# Designing a minibinder for MORN repeat-containing protein 3

A tryptophan sits on a loop of MORN repeat-containing protein 3 from Flavobacteriales, offering its broad ring among acidic and aromatic neighbors. This is the site faced by a 73-residue minibinder. Every structure and every effect on binding described here comes from computation, not measurement.

Target sequence, possibly one domain of the protein: MKKILLICFLNIPLIFYSQSEGSCVSGDCENGVGSYLYSDGSIYDGSFINGVEDGIGTEILYDDQGMLTGVYQGEWEDGWPNGWGTEELFDENGYKLGTYVGEWKDGNYDGWGIWIGRDKFIEKGIWKDNELINEIR

Starting binder: MDRAAMIALILDRSLKRFARRFEDKAERNGEPPNPDDYAEERDAFIRRLLRPLGPPPPDDPELAEILRRFREA

Co-folded model of the target and the binder:
Amino acid sequence: MKKILLICFLNIPLIFYSQSEGSCVSGDCENGVGSYLYSDGSIYDGSFINGVEDGIGTEILYDDQGMLTGVYQGEWEDGWPNGWGTEELFDENGYKLGTYVGEWKDGNYDGWGIWIGRDKFIEKGIWKDNELINEIR
Amino acid sequence: MDRAAMIALILDRSLKRFARRFEDKAERNGEPPNPDDYAEERDAFIRRLLRPLGPPPPDDPELAEILRRFREA
Repeated sequence: MKKILLICFLNIPLIFYSQSEGSCVSGDCENGVGSYLYSDGSIYDGSFINGVEDGIGTEILYDDQGMLTGVYQGEWEDGWPNGWGTEELFDENGYKLGTYVGEWKDGNYDGWGIWIGRDKFIEKGIWKDNELINEIR
Repeated sequence: MDRAAMIALILDRSLKRFARRFEDKAERNGEPPNPDDYAEERDAFIRRLLRPLGPPPPDDPELAEILRRFREA
């Protein structure tokens, strides 16, 4: 359904109207394994249930300049990272800012995890809402 | 650790996923997405993401500016 054009009617710039809904570019993006290109330029490659990311999948994120900002690889539930997964984040110059390896809940670092940042900076322990709440060495 | 840059990237990717979920919910309900409902739910989502961070710390002006921009978007 072409609902993006309706959303932008009064309060959103016309440029957002020209960026319609994304498309399934390979495989089965309904109930199987497929590759989906979102309107924001990001890509998901992995499992879908009822058209939603669910199971194992990889998401590649870009900023509005087309620069890589993140890669998530892991478990998904109802459109969100949930379970075990790894996320790499990249700064505005394209250099890796760090990597999170661990547990996820509803798209957040949540549970046991390790953040490996620049200059051998490592944080590990229990995370909640993307914050390290109990460091464990 | 570049805390301010990390938080900005986390907020940005979470908002992208939120937008997808909002559109998917509207499609399942058979309704066009309502821009006023989108704006209200997006603001609530941003407030939930920022709540664990608390007020901007006075000794981290880069983080404070990032939080200000996300609250105004």

Each variant is compared with the reference, the best design up to that point. Swaps always refer to binder residues.

## The middle of helix 1 and the loop beyond

What does K16->Q/R20->I do to the starting design?

Result: The pair is predicted to be severely damaging. In the reference, K16 rests against target D40 and hydrogen-bonds to the backbone of target Y62, while R20 lies on target Y38 and forms salt bridges with target D40 and E59. The variant cannot be placed reliably. Removing positive charges beside acidic residues is a likely cause, though the swaps cannot be judged separately.

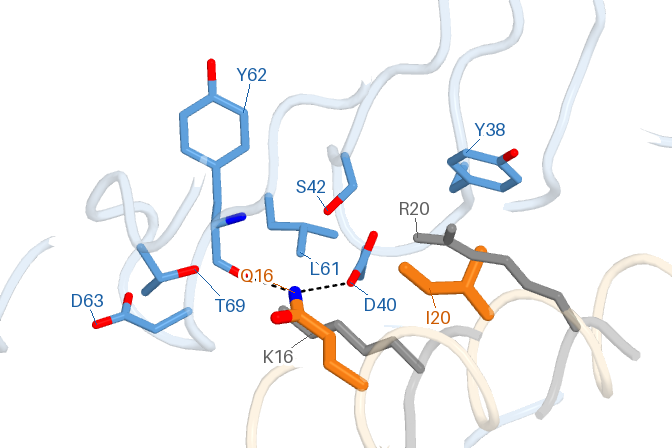
K16->Q/R20->I near target Y38, D40 and Y62, with old side chains gray, new ones orange and target residues blue. The close-ups each come from a single predicted structure, whose polar contacts are dashed; the discussion ignores those that don't recur across predictions.

How does the binder respond to E31->G/P32->G?

Result: The change is predicted to be neutral, and the reference stands. Neither loop position holds a lasting contact with the target before or after, which may explain why flexible glycines cost nothing. Elsewhere, binder R17 gains a salt bridge with target E87 and binder L53 settles against target E131, without net benefit.

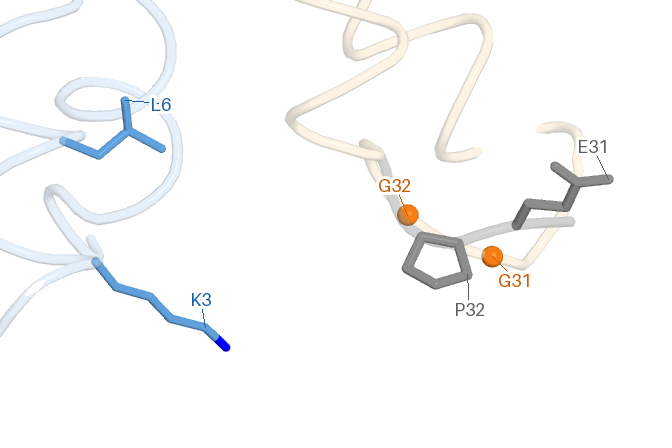
E31->G/P32->G with target K3 and L6.

What follows from R17->P/P35->V?

Result: This variant is predicted to be strongly deleterious. Binder R17 pairs with target E59 and lies against target W76, P81 and the loop tryptophan, W80. Binder P35, in helix 2, touches target I7. No dependable complex emerges after the swaps. Proline lacks arginine's charge and reach and tends to break helices, although P35->V may contribute too.

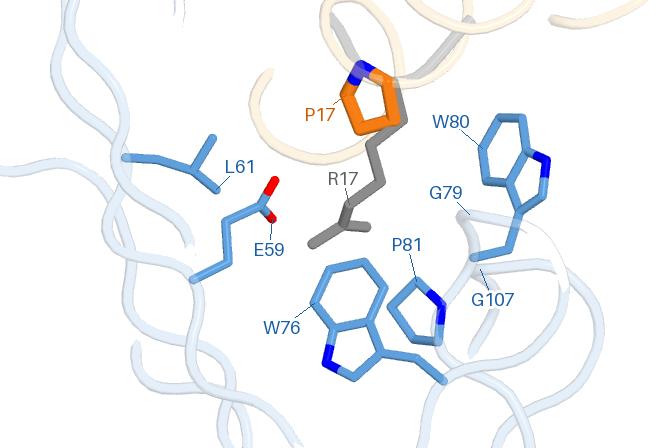
R17->P overlaid on the reference pose, with target E59, W76, W80 and P81.

Does E23->S/E31->Q make a difference?

Result: These swaps are predicted to be tolerated, with no advantage, and are not kept. Neither glutamate engages the target steadily. In helix 1, the new S23 only grazes target Y17 and S20, while Q31 finds no regular partner. Binder L53 again meets target E131. Both negative charges appear dispensable here.

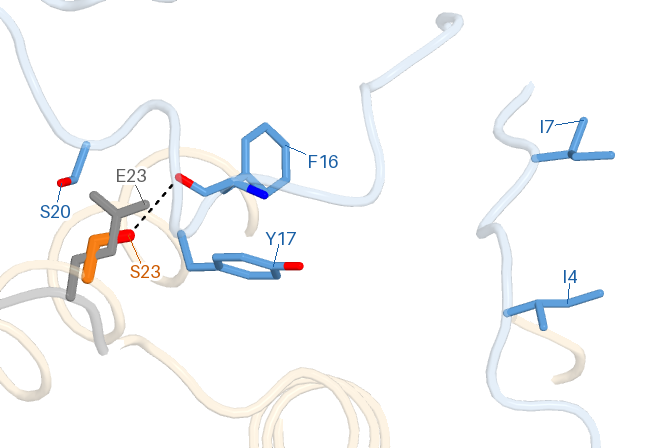
E23->S with target Y17 and S20.

What happens with R17->L/R20->M?

Result: The combination is predicted to be highly damaging. Leucine and methionine suit helices and could in principle cover the target's W80 and Y38, but neither can replace the arginines' salt bridges to target E59 and D40. The binder's position becomes uncertain, suggesting that hydrophobic bulk alone does not satisfy this patch.

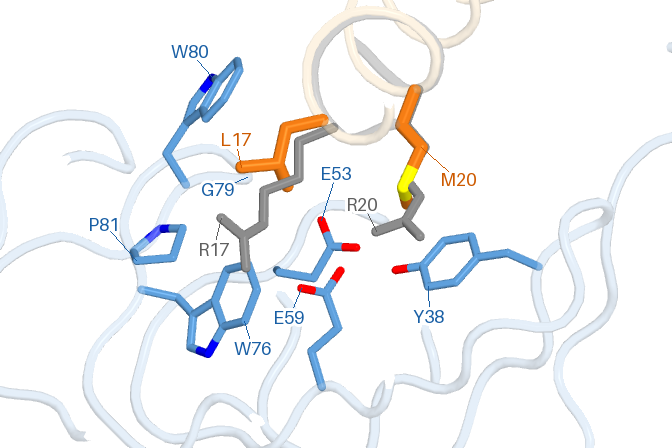
R17->L/R20->M overlaid on the reference pose, with target Y38, E59, W76 and W80.

How does F18->N/G30->D fare?

Result: It is predicted to be severely deleterious. Binder F18, in helix 1, only brushes target W80, and G30 in the loop has no stable partner, yet the variant has no trustworthy placement. The contacts do not explain this. The phenylalanine may support the binder's own fold, or the glycine may permit a necessary turn.

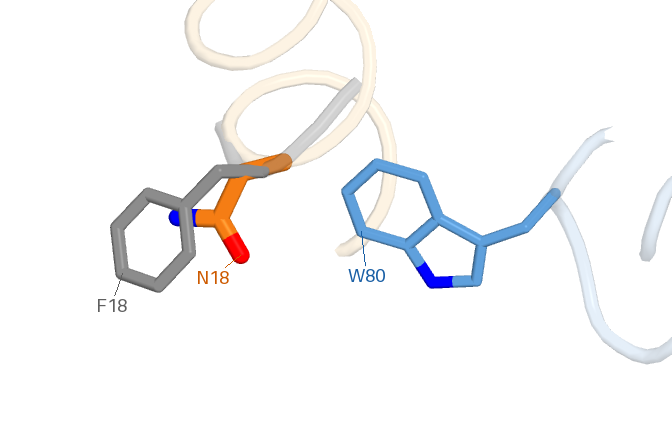
F18->N beside target W80.

What is the effect of M6->H/F18->S?

Result: The pair is predicted to be damaging. Near the start of helix 1, H6 keeps methionine's contacts with target Y109 and W115, reaches target L97 and hydrogen-bonds to Y109. S18, like F18, skims target W80. Binder R20 and R28 gain hydrogen bonds, while binder M1 leaves target F121. These mostly added contacts do not explain the decline. Another polar replacement of F18 hints at a structural cost, but neither swap is isolated.

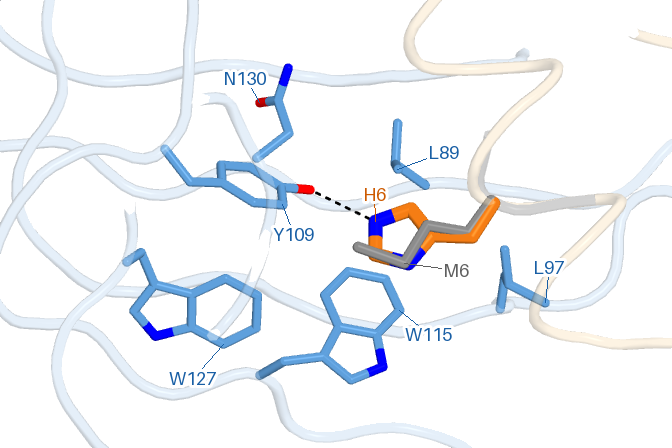
M6->H with target L97, Y109 and W115.

What about R17->F/E23->L?

Result: The swaps are predicted to be strongly deleterious, and no reliable complex is obtained. Phenylalanine might seem a match for the target's W76 and W80, but it cannot form the salt bridge to target E59. Since E23 has no steady partner and has already accepted serine, losing R17 is the likelier cause.

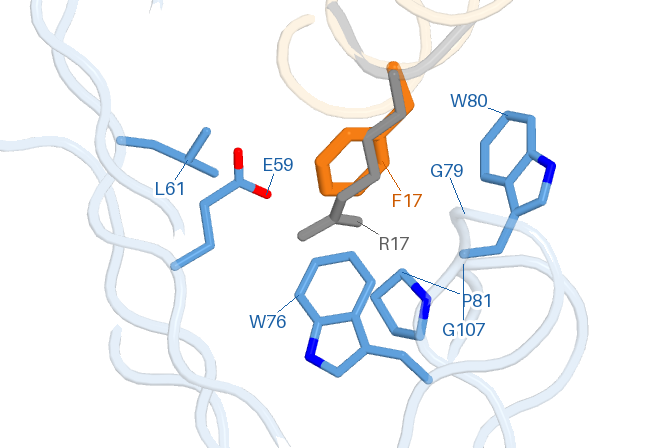
R17->F with target E59, W76, W80 and P81.

## Helix 2 and the target-facing side of helix 1

What does L53->M/P55->A do?

Result: This variant is predicted to be beneficial and becomes the reference. Near the end of helix 2, L53 makes only glancing contact with target E131, whereas M53 rests against target N130, and the binder shifts its position. Position 55 has no steady contact as either residue. Flexible methionine may fit this edge better, or removing proline may relax the helix; the credit cannot be divided.

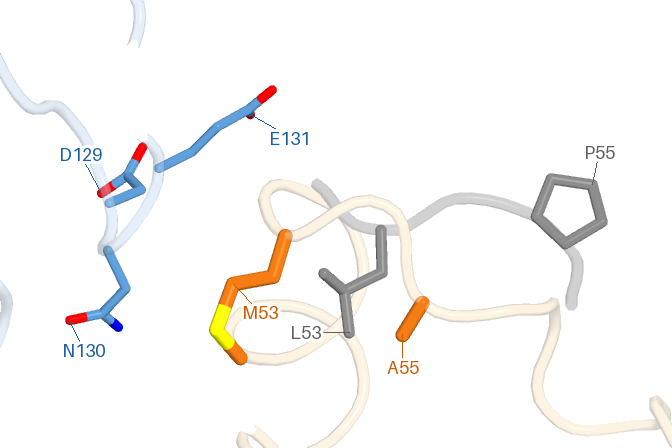
L53->M/P55->A near target D129, N130 and E131.

How does M6->T/R17->I compare with the new reference?

Result: It is predicted to be severely damaging. Binder M6 lies against target W115, and R17 still joins target E59 to the tryptophan patch. With the swaps, the model cannot settle on a placement. Both replacements are shorter and branch close to the backbone, which helices tend to disfavor, and the charge at 17 is again missing.

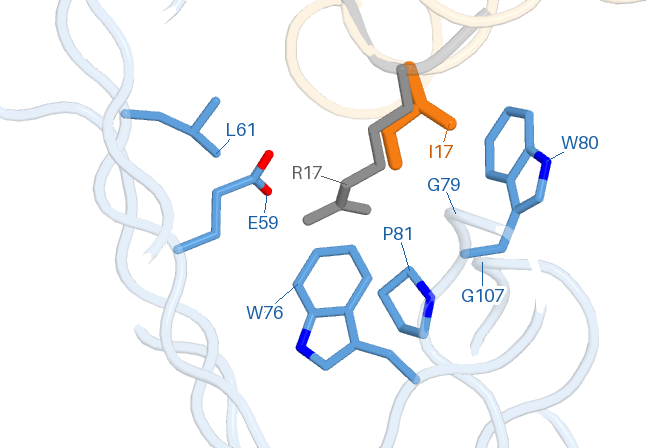
R17->I overlaid on the reference pose, with target E59, W76, W80 and P81.

What comes of M6->L/I10->F?

Result: Together they are predicted to be highly deleterious. L6 preserves the contact with target W115, and F10 adds target L89 to isoleucine's partners, Y109 and N130. However, the binder moves. Its R13 gains contacts with target E87 and N130 but loses L61, its A5 leaves target L97, and its M53 leaves N130. The larger ring may wedge helix 1 out of position.

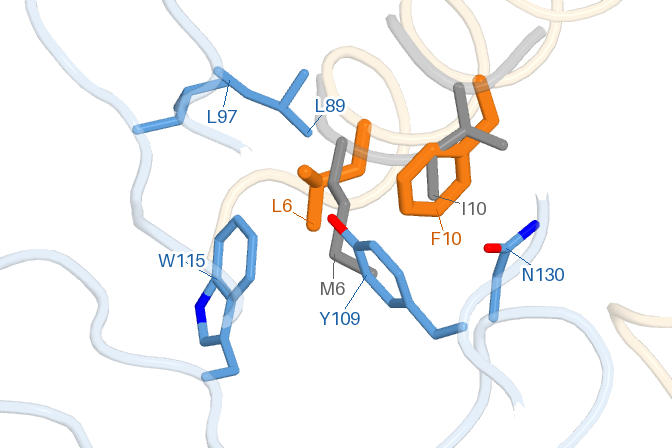
M6->L/I10->F with target L89, Y109, W115 and N130.

What is the outcome of L9->N/I10->L?

Result: This pair is predicted to be strongly damaging. In the reference, L9 covers target T69 and L89, and I10 meets target Y109 and N130. The variant's arrangement on the target is unresolved. Asparagine probably suits the nonpolar contact poorly, though leucine's different branching at 10 could also matter.

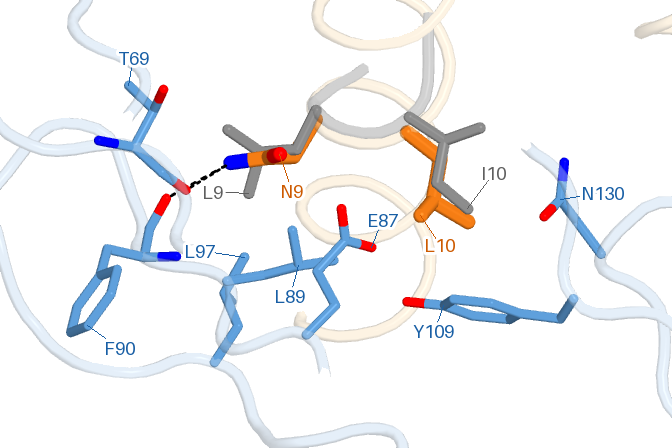
L9->N/I10->L with target T69, L89, Y109 and N130.

How does the interface take L9->W/K16->W?

Result: The change is predicted to be severely deleterious, with no credible placement. Tryptophan may be too large for leucine's place against target T69 and L89. At 16, it removes the charged tip that lies near target D40 and the Y62 backbone. Either mismatch could be responsible.

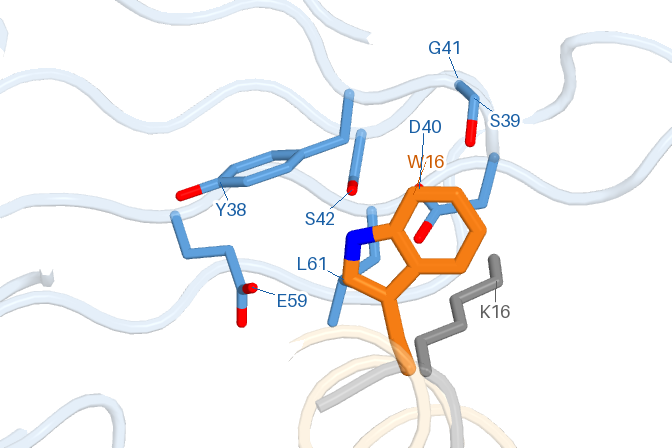
K16->W overlaid on the reference pose, with target Y38, D40 and L61.

What does R20->K/M53->F change?

Result: The variant is predicted to be highly damaging. K20 retains arginine's contact with target Y38, hydrogen bond to S42 and salt bridge with E59, but loses the bridge to D40. F53 gives up methionine's hold on target N130. As the binder shifts, its K16 also leaves D40 and its D24 approaches the like-charged target E53, although its R17 gains a bridge to target E87. Arginine's broad tip may span the acids better than lysine's, but the loss at 53 could matter as well.

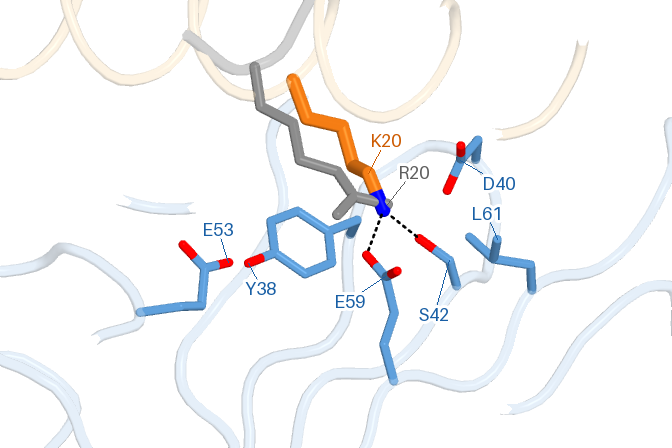
R20->K with target Y38, D40, S42 and E59.

## The loops and the rim of the interface

What happens with P33->F/P56->N?

Result: These loop swaps are predicted to be advantageous, and the variant takes over as the reference. Neither position touches the target consistently before or after, so direct contacts do not explain the gain. The binder does shift, perhaps because replacing the prolines lets its helices settle differently.

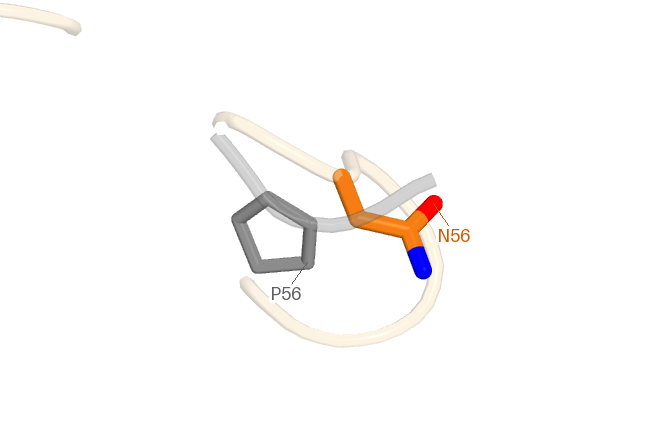
P56->N, with no target residue close enough to be drawn.

What is the effect of E23->D/D24->H?

Result: The pair is predicted to be beneficial and is carried forward as the reference. Late in helix 1, E23 has no steady partner and D24 just grazes target V52. The new D23 nestles against target Y17, Q19 and S20, hydrogen-bonding to Y17 and the S20 backbone. H24 rests on V52 and hydrogen-bonds to the backbone of target N50.

The binder shifts, bringing its M6, L11 and R17 against target Y109, I4 and W76, respectively, while its R21 lets go of target E53 and G79. The new hydrogen bonds plausibly help, as may removing a negative charge near E53, though neither swap is tested alone.

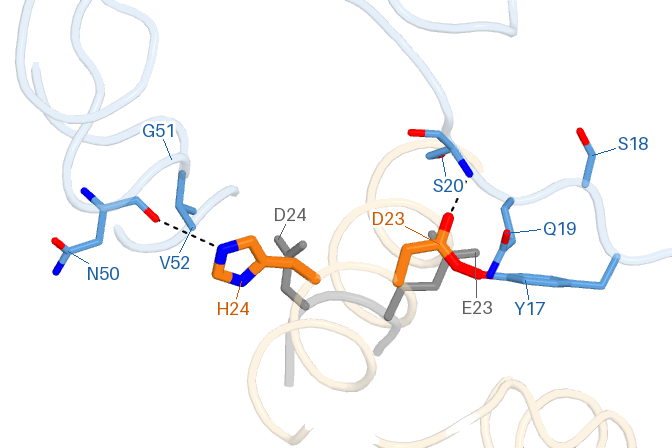
E23->D/D24->H with target Y17, Q19, S20, N50 and V52.

How does A39->E/P52->G fare?

Result: It is predicted to be deleterious, so the reference is retained. Both swaps lie in helix 2, where position 39 has no lasting target contact either way. P52 sits against target D129, whereas G52 only skims D129 and E131. Binder L11, M53 and I66 lose target I4, E131 and C8, respectively, although binder R17 gains a bridge to target E87. Glycine's lack of a side chain and greater flexibility may loosen this edge.

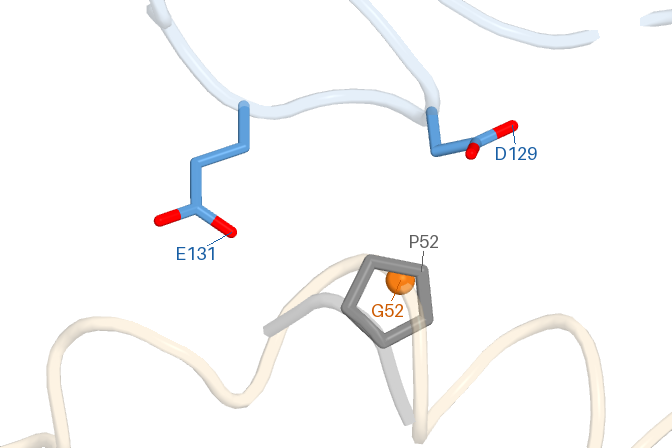
P52->G with target D129 and E131.

## The whole interface

The best design carries E23->D/D24->H/P33->F/L53->M/P55->A/P56->N. It is predicted to be far better than the start, and its interface is modelled with confidence.

Final binder: MDRAAMIALILDRSLKRFARRFDHKAERNGEPFNPDDYAEERDAFIRRLLRPMGANPPDDPELAEILRRFREA

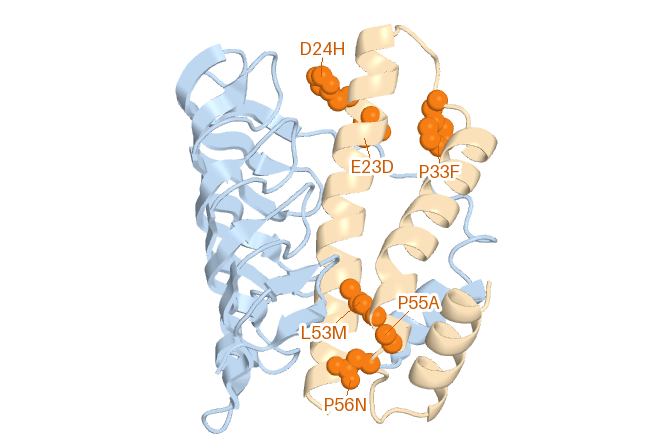
The final complex, with the target pale blue, the binder pale orange and side chains that differ from the start as orange spheres.

The predictions favor a positively charged face on helix 1, with long side chains that can both cross aromatic rings and reach acids. Binder R17 serves target E59, W76 and W80, while binder R20 serves target Y38, D40 and E59, with binder K16 alongside. Binder R13 and R21 form salt bridges with target E87 and D78, although neither is swapped.

Earlier in that helix, the favored residues are moderately sized and nonpolar: M6 against target Y109 and W115, L9 against target T69 and L89, and I10 against target N130. At the rim, the models favor hydrogen-bonding D23 and H24 for the target loops around Y17 and N50, and P52 with flexible M53 for target D129 to E131. In the final model, binder F33 also reaches target Y17, and helix 3 meets the target's hydrophobic N-terminal helix.

Because the swaps come in pairs, single-position preferences remain inferences. The predictions argue against uncharged residues at 16, 17 and 20, even lysine at 20, large rings at 9, 10 and 53, polar residues at 9 and 18, and glycine at 52.